# Redesigning a nanobody against zebrafish Miro2

The target is the Miro domain of mitochondrial Rho GTPase 2 from Danio rerio. The site is a largely hydrophobic patch of beta strands, bordered by loops and part of a helix.

Target sequence: RTVFLCKVIGPRGTGKTDFLRAFLQRSTERSDRDPGAPSIYAINTVSIANQDKYLILEEVDVETEFLKAADAACDVACLMYDVSDPDSFNYCASIYKQHYMDSGIPCVVLGSKADLVEVKQHHGMSPSEFCYKHRLPSPLHFSALLTHTHTHIYSKLTWAAMY

Starting nanobody (VHH, 118 residues): ELQLVESGGGLVQAGGSLTVSCAASGRTFGILFMGWSRQAPGKERELVAVINIGGGTQYADTVKGRFTISRDNAKNTLYLQMNSLKPEDTAMYYCAAIVYRGGPELYWGQGTQVTVSG

A model of the two together, with the target as the first chain:
């Protein structure tokens, strides 16, 4: 397979749109055409073992804390919480348990706004403890301001989608 | 099944302009992205421009400000307008589409040659 879909899921305000925007700008520039509403999709290449793969990021916009089953289907789920918002991880843990635990779909937990001071999450387990318990990769961290970590994140998402 | 056929390639002088087209036919429902990639001899295929189902566009840094991607949905035709062409734009230009059916699937055309002489 050469193309993979990653759904980016998390509470509003966690930075999903900024994550997609950063991915678009790795090897492309913005169009200066007026595109209207921001796109919920981004596509770019990711090099894995010296082979180019295509990764699609899809921002999932939810009106409530509950995700519809059709919205959960993907090759890899990126569960995004805001490191500075103590209530944001509980949503990710709920989504994981409801849709992804025992599904066979790989999940990666991503802490956004990593340039800010990380606060204790009100979930009862830290994101790291949660990932360890559920045999998920350790949480990754993203900041729109700290660009040196971005390639690593895209590679981890693509690698997880492949396996 | 989805078929992509490119046309409009040719020989053009440096500084010139050219439009390449891609006609999509067959099973065209579910297209999420369409785009252009190019491959020069001895080089890997490079993503040049993409347009998604919502009309949003992306461009490679090497072509920004010079190339414009567009789509005519009524004709199922994708265009790439190439201006201010340089010898380094010489490549086989491939139309691509990503269709979503239970998962993403990538389709390629056969390509059209663009040659820019200096």

All structures and binding outcomes here are computed from modelled interfaces, not measured. Numbering is sequential along each chain and follows no antibody scheme. Every replacement is in the binder and is made on the current lead, the best design so far.

## Trial 1: Q58M, P104V, E105F

Binder Q58 in CDR2 rests on target L24 and hydrogen-bonds to the backbone of target I43. In CDR3, P104 covers target V3, F4 and L5, while E105 grazes V3.

The variant's predicted affinity is far lower than that of the starting design, which stays the lead. No reliable bound arrangement emerges. Methionine cannot reproduce glutamine's hydrogen bond, a possible cause, but the three replacements cannot be separated.

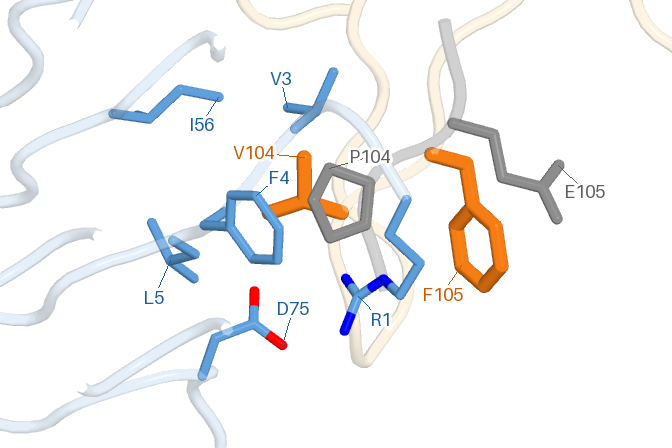
P104V and E105F beside target V3, F4 and L5, with old side chains gray, new ones orange and target residues blue. Only one of the repeated predictions is pictured each time, with dashes for its possible hydrogen bonds; the description keeps to bonds found in a majority of the models.

## Trial 2: F29D, P104A, E105D

Binder F29 in CDR1 has no persistent contact. P104 lies against target V3, F4 and L5, and E105 only brushes V3.

This binder is expected to hold more tightly and becomes the current lead. A104 keeps target V3 and F4, and its backbone hydrogen-bonds to target R1 and D75. Binder L32 gains target L5, and binder Y100 gains target A73 and a hydrogen bond to the C74 backbone. D29 and D105 add no contacts. Removing proline frees a backbone NH, which may help the loop settle, though that replacement is not isolated.

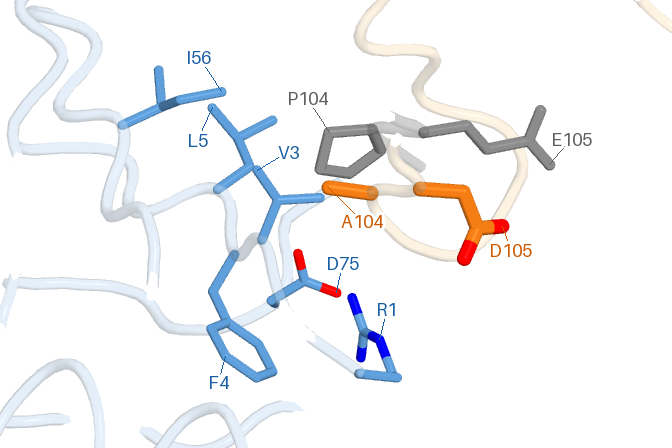
P104A and E105D near target R1, V3, F4 and D75.

## Trial 3: N52F, I53R

In the current lead, both CDR2 residues, N52 and I53, lean on target Y41.

The computed effect on binding is positive, and both replacements carry forward. The nanobody shifts, with F52 spreading over target S39, Y41, A42 and I43 while R53 hardly reaches Y41. Binder L47 and Q58 also settle against target I43. An aromatic ring plausibly covers this nonpolar stretch better than a small amide.

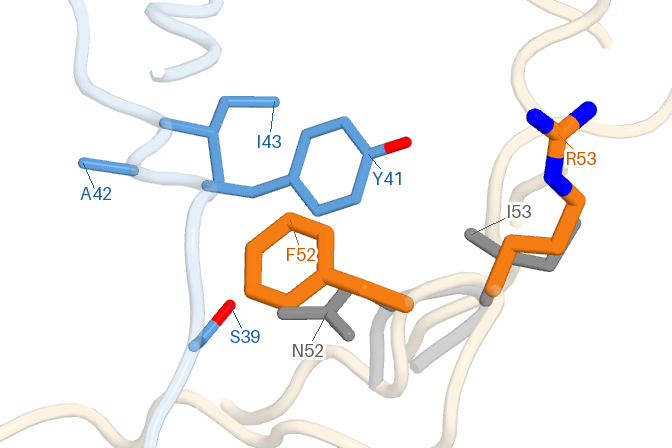
N52F and I53R with target S39, Y41, A42 and I43.

## Trial 4: Q58F, L106V

Binder Q58 contacts target L24 and I43 and hydrogen-bonds to the I43 backbone. L106 in CDR3 sits against target V3 and Y54.

I'd call the pair a large predicted loss for binding, so the lead stands. The model cannot place this binder with confidence. Both variants lacking Q58 end this way, suggesting that its amide helps anchor CDR2, although each carries other replacements.

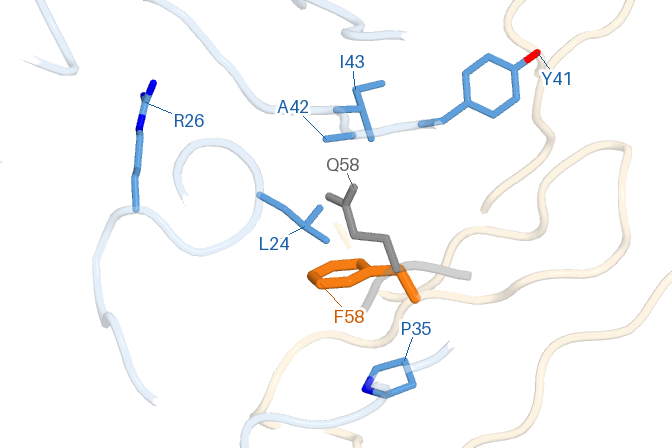
Q58F near target L24, A42 and I43.

## Trial 5: G56S, Y100R, L106I

Binder G56 in CDR2 skims target A37, P38 and S39. Y100 in CDR3 lies on target L5, A73 and C74 and hydrogen-bonds to the C74 backbone. Binder L106 touches target V3 and Y54.

Per the model, this set greatly impairs recognition, and it is dropped. R100 forms a salt bridge with target E58 and a hydrogen bond to Y41, but approaches the positive target K7. S56 bonds to target S31, and I106 keeps only V3. The binder shifts, losing contacts at target L24, I43 and I56. The new polar interactions apparently fail to repay the lost packing.

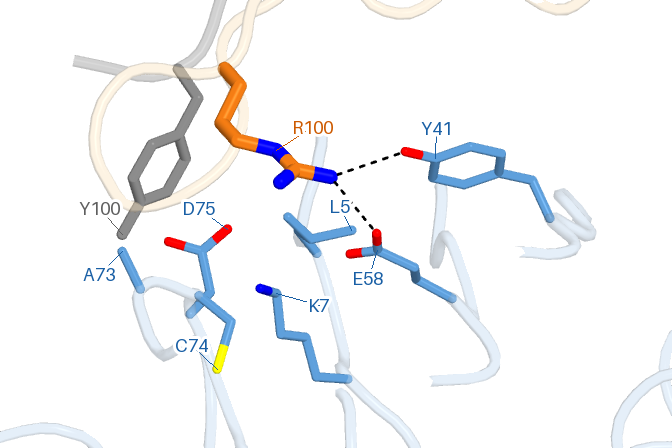
Y100R among target L5, K7, E58, A73 and C74.

## Trial 6: R53S, A104S

Binder R53 makes marginal contact with target Y41. A104 rests on target V3 and F4, with backbone hydrogen bonds to R1 and D75.

Predicted affinity is lower than for the current lead, which is retained. S53 remains peripheral. S104 hydrogen-bonds to target D75 and the L5 backbone but leaves F4, and binder F52 loses target I43. Reduced hydrophobic contact may be the cost, with either replacement potentially responsible.

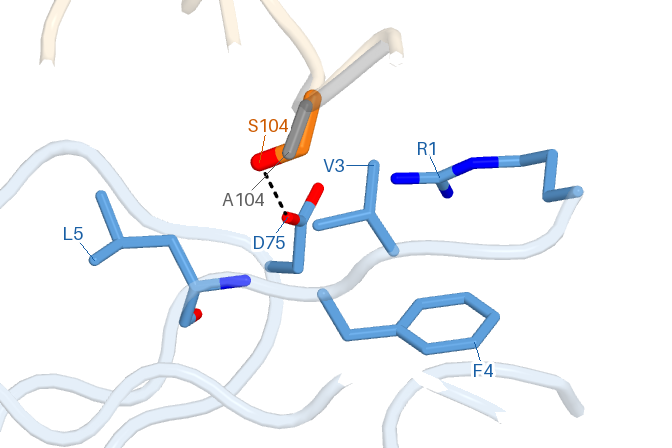
A104S beside target V3, F4, L5 and D75.

## Trial 7: I98W, Y100R

Binder I98 in CDR3 contacts target V3 and I56, while Y100 occupies the patch formed by target L5, A73 and C74.

The modelled binder is much looser than the current lead, and neither replacement is kept. W98 additionally reaches target I43 and Y54, and R100 again sits near target E58 and K7. The nanobody moves, taking its F52 and Q58 off their packing with target I43, and its A104 off F4. Tryptophan's bulk might contribute, but the arginine could account for the result.

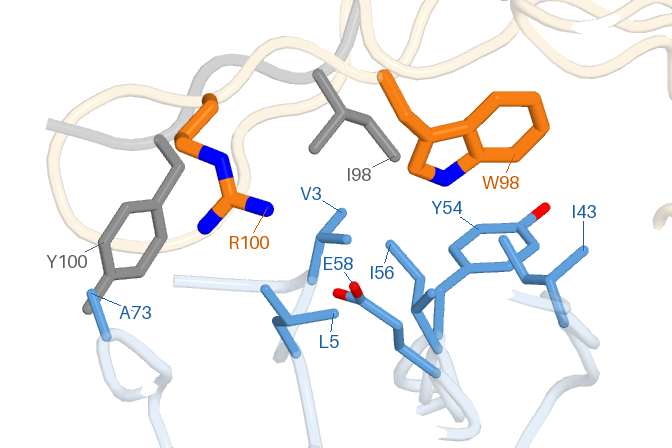
I98W and Y100R with target V3, L5, Y54, I56 and E58.

## Trial 8: Y100R

Only binder Y100 changes here. Its ring covers target L5, A73 and C74, and its hydroxyl bonds to the C74 backbone.

Computed against the current lead, the effect is strongly negative, so tyrosine stays. Arginine trades those contacts for a salt bridge to target E58 beside the like-charged K7, and binder I98 loses target V3. This replacement alone suffices for a large predicted loss, probably because a flexible cation cannot fill the ring's nonpolar seat.

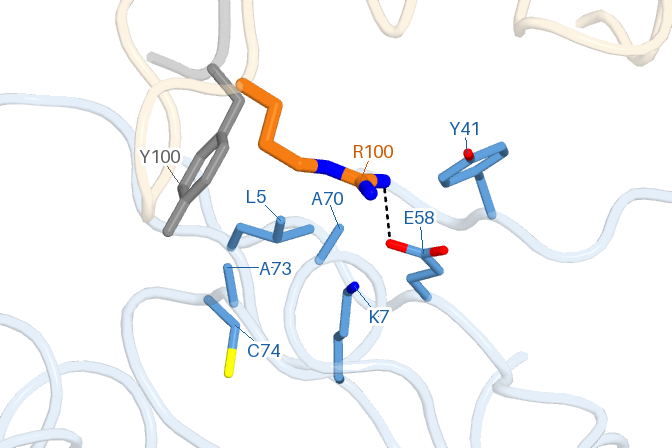
Y100R near target L5, K7, Y41, E58 and C74.

## Trial 9: F52D

Binder F52 spans target S39, Y41, A42 and I43.

I'd count this a predicted setback for binding, and the lead is unchanged. The aspartate retains only target Y41, and binder Q58 stops packing against I43, although binder R53 gains a hydrogen bond to Y41. A short, charged side chain seems a poor cover for this surface.

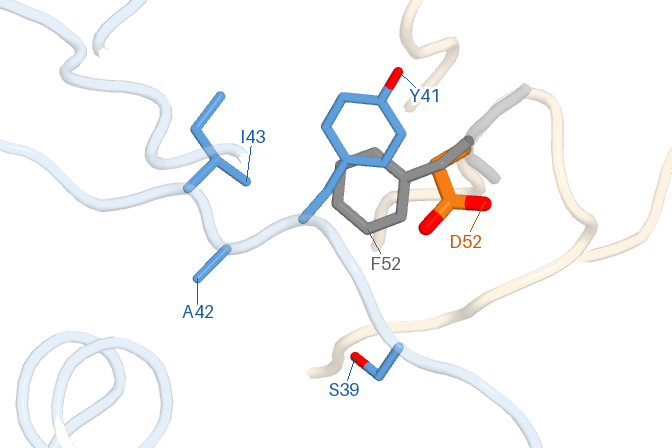
F52D against target S39, Y41, A42 and I43.

## Trial 10: F52D, D105Y

Binder F52 covers target S39 and Y41 through I43, while D105 in CDR3 scarcely meets target V3.

Per the model, the pair leaves recognition about the same, and it is not adopted. Binder D52 touches target Y41 and hydrogen-bonds to S39, Y105 lies against target R1, and binder R53 engages Y41 more fully. Comparison with trial 9 suggests that D105Y offsets the loss of phenylalanine, though it is not tested alone.

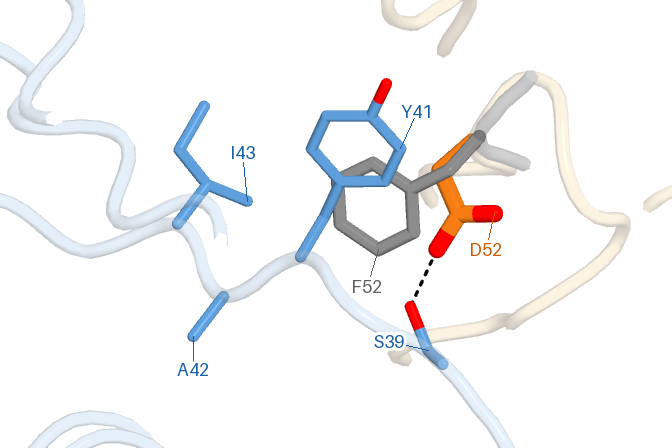
F52D beside target S39 and Y41.

## Trial 11: F33L

Binder F33 in CDR1 presses on target I43 and I56.

The variant's predicted affinity is higher, making it the current lead. L33 keeps target I56 but releases I43, as does binder L47. The contacts do not explain the gain; perhaps the smaller hydrophobe fits with less crowding.

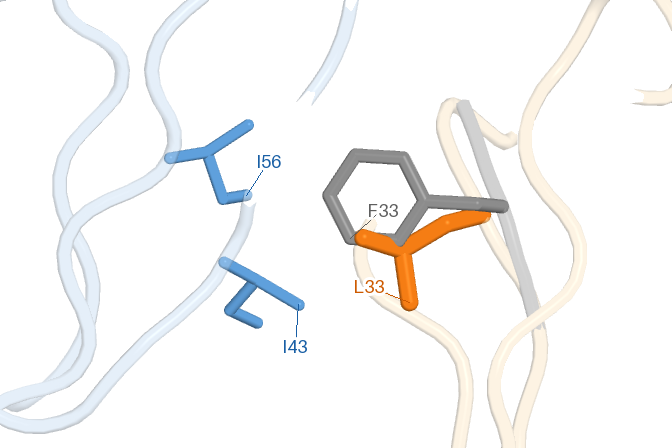
F33L with target I43 and I56.

## Trial 12: L33F, I98V, A104S

Binder L33 touches target I56, and I98 touches V3 and I56. A104 sits on target V3 and F4, its backbone bonded to D75.

This binder is expected to be looser than the current lead and is set aside. F33 regains target I43, V98 keeps both partners, and S104 exchanges target F4 for extra hydrogen bonds. Binder V50 loses target I43. Undoing the previous trial's replacement probably contributes, while valine's own effect is unresolved.

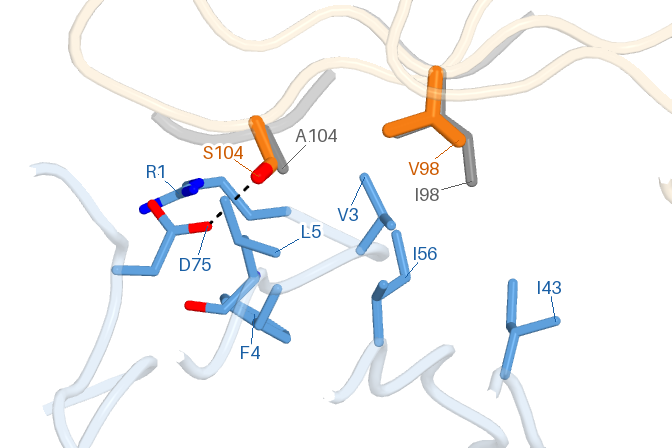
I98V and A104S near target V3, F4, I56 and D75.

## Trial 13: L32I, A104S

Binder L32 in CDR1 bridges target L5, Y41 and I56. A104 contacts target V3, F4 and D75.

The computed outcome is roughly flat, and the lead stays. I32 retains only target I56, while S104 again leaves F4 and bonds to target D75 and the L5 backbone. Binder L47 regains target I43. Serine is thus tolerated in this combination, possibly because gains and losses balance.

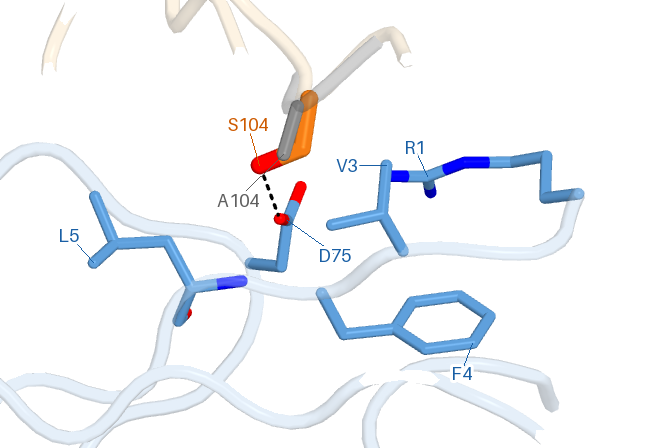
A104S with target V3, F4, L5 and D75.

## Trial 14: G54N

Binder G54 in CDR2 has no lasting contact with the target.

I'd call this neutral for predicted binding, so glycine remains. N54 touches target Y41 and hydrogen-bonds to the P38 backbone, and binder R53 forms a salt bridge with target E58. Binder T57 loses its bond to target A37. The added polar contacts may do little more than replace interactions with water.

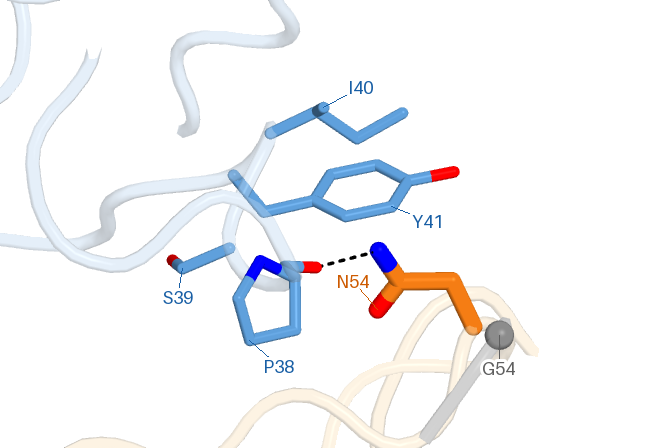
G54N beside target P38, S39, I40 and Y41.

## Trial 15: R53I, G55M, A104N

In CDR2, binder R53 and G55 lightly brush target Y41 and A37, respectively. A104 meets target V3, F4 and D75.

Per the model, recognition suffers badly, and the set is discarded. I53 has no stable partner, M55 lies on target I40 and Y41, and N104 bonds to target V3 and D75 but loses F4. Binder L32 and L33 lose target L5 and I56, respectively. Added bulk at 55 or 104 may unseat neighbouring loops.

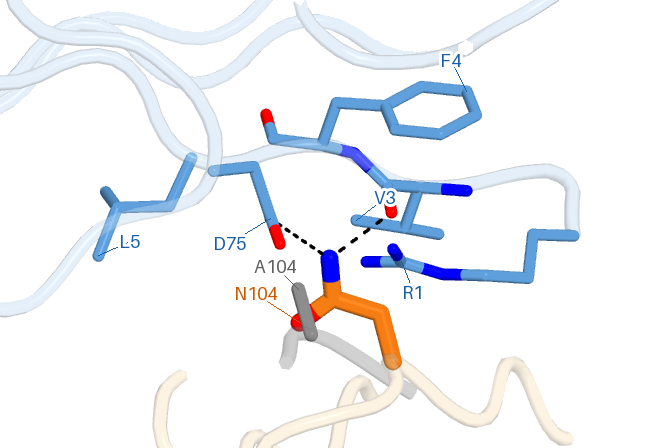
A104N near target V3, F4 and D75.

## Trial 16: L32M, L106I

Binder L32 contacts target L5, Y41 and I56, and L106 rests on target Y54.

Predicted affinity is similar to that of the current lead, which is kept. M32 preserves the same partners, and I106 touches target V3 as well as Y54. Both positions appear to accept hydrophobes of comparable size.

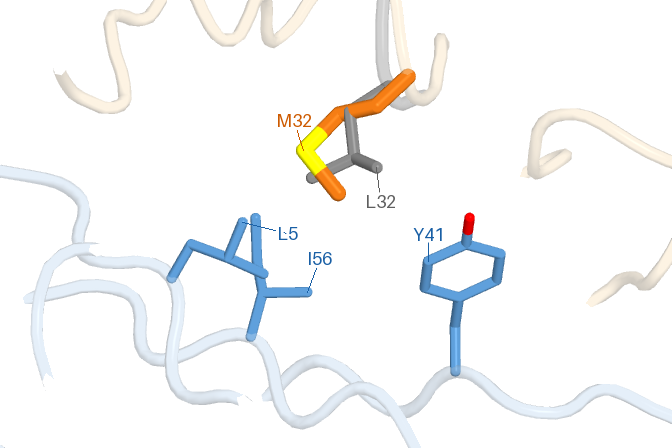
L32M among target L5, Y41 and I56.

## The final design

The best design is the lead from trial 11, predicted to bind far better than the start. It carries F29D, F33L, N52F, I53R, P104A and E105D.

Final sequence: ELQLVESGGGLVQAGGSLTVSCAASGRTDGILLMGWSRQAPGKERELVAVIFRGGGTQYADTVKGRFTISRDNAKNTLYLQMNSLKPEDTAMYYCAAIVYRGGADLYWGQGTQVTVSG

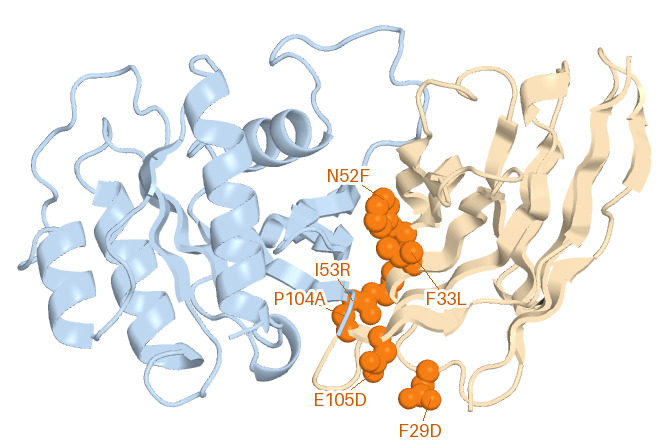
The final complex, with the target pale blue, the binder pale orange and side chains that differ from the start as orange spheres.

## What this target wants from a binder

The predictions favor hydrophobic coverage of the target's strands, supported by hydrogen bonds involving backbone atoms. The firmest evidence comes from single replacements in the binder. Tyrosine at 100, over target L5, A73 and C74, far outperforms arginine. Phenylalanine at 52, over target Y41 through I43, outperforms aspartate. Leucine at 33, against target I56, outperforms phenylalanine.

Combined replacements more tentatively favor glutamine at binder 58, bonded to the target I43 backbone, and alanine at 104, which fits against target V3 and F4 while its backbone bonds to D75. Medium aliphatic side chains at binder 32, 50, 98 and 106 complete the interface, with some latitude at 32 and 106.

The predictions argue against swapping the aromatics at 52 and 100 for the charged residues tried, and suggest caution with hydrophobes at 58 or larger residues at 104. An extra salt bridge or hydrogen bond does not reliably improve modelled binding, especially when it costs existing packing.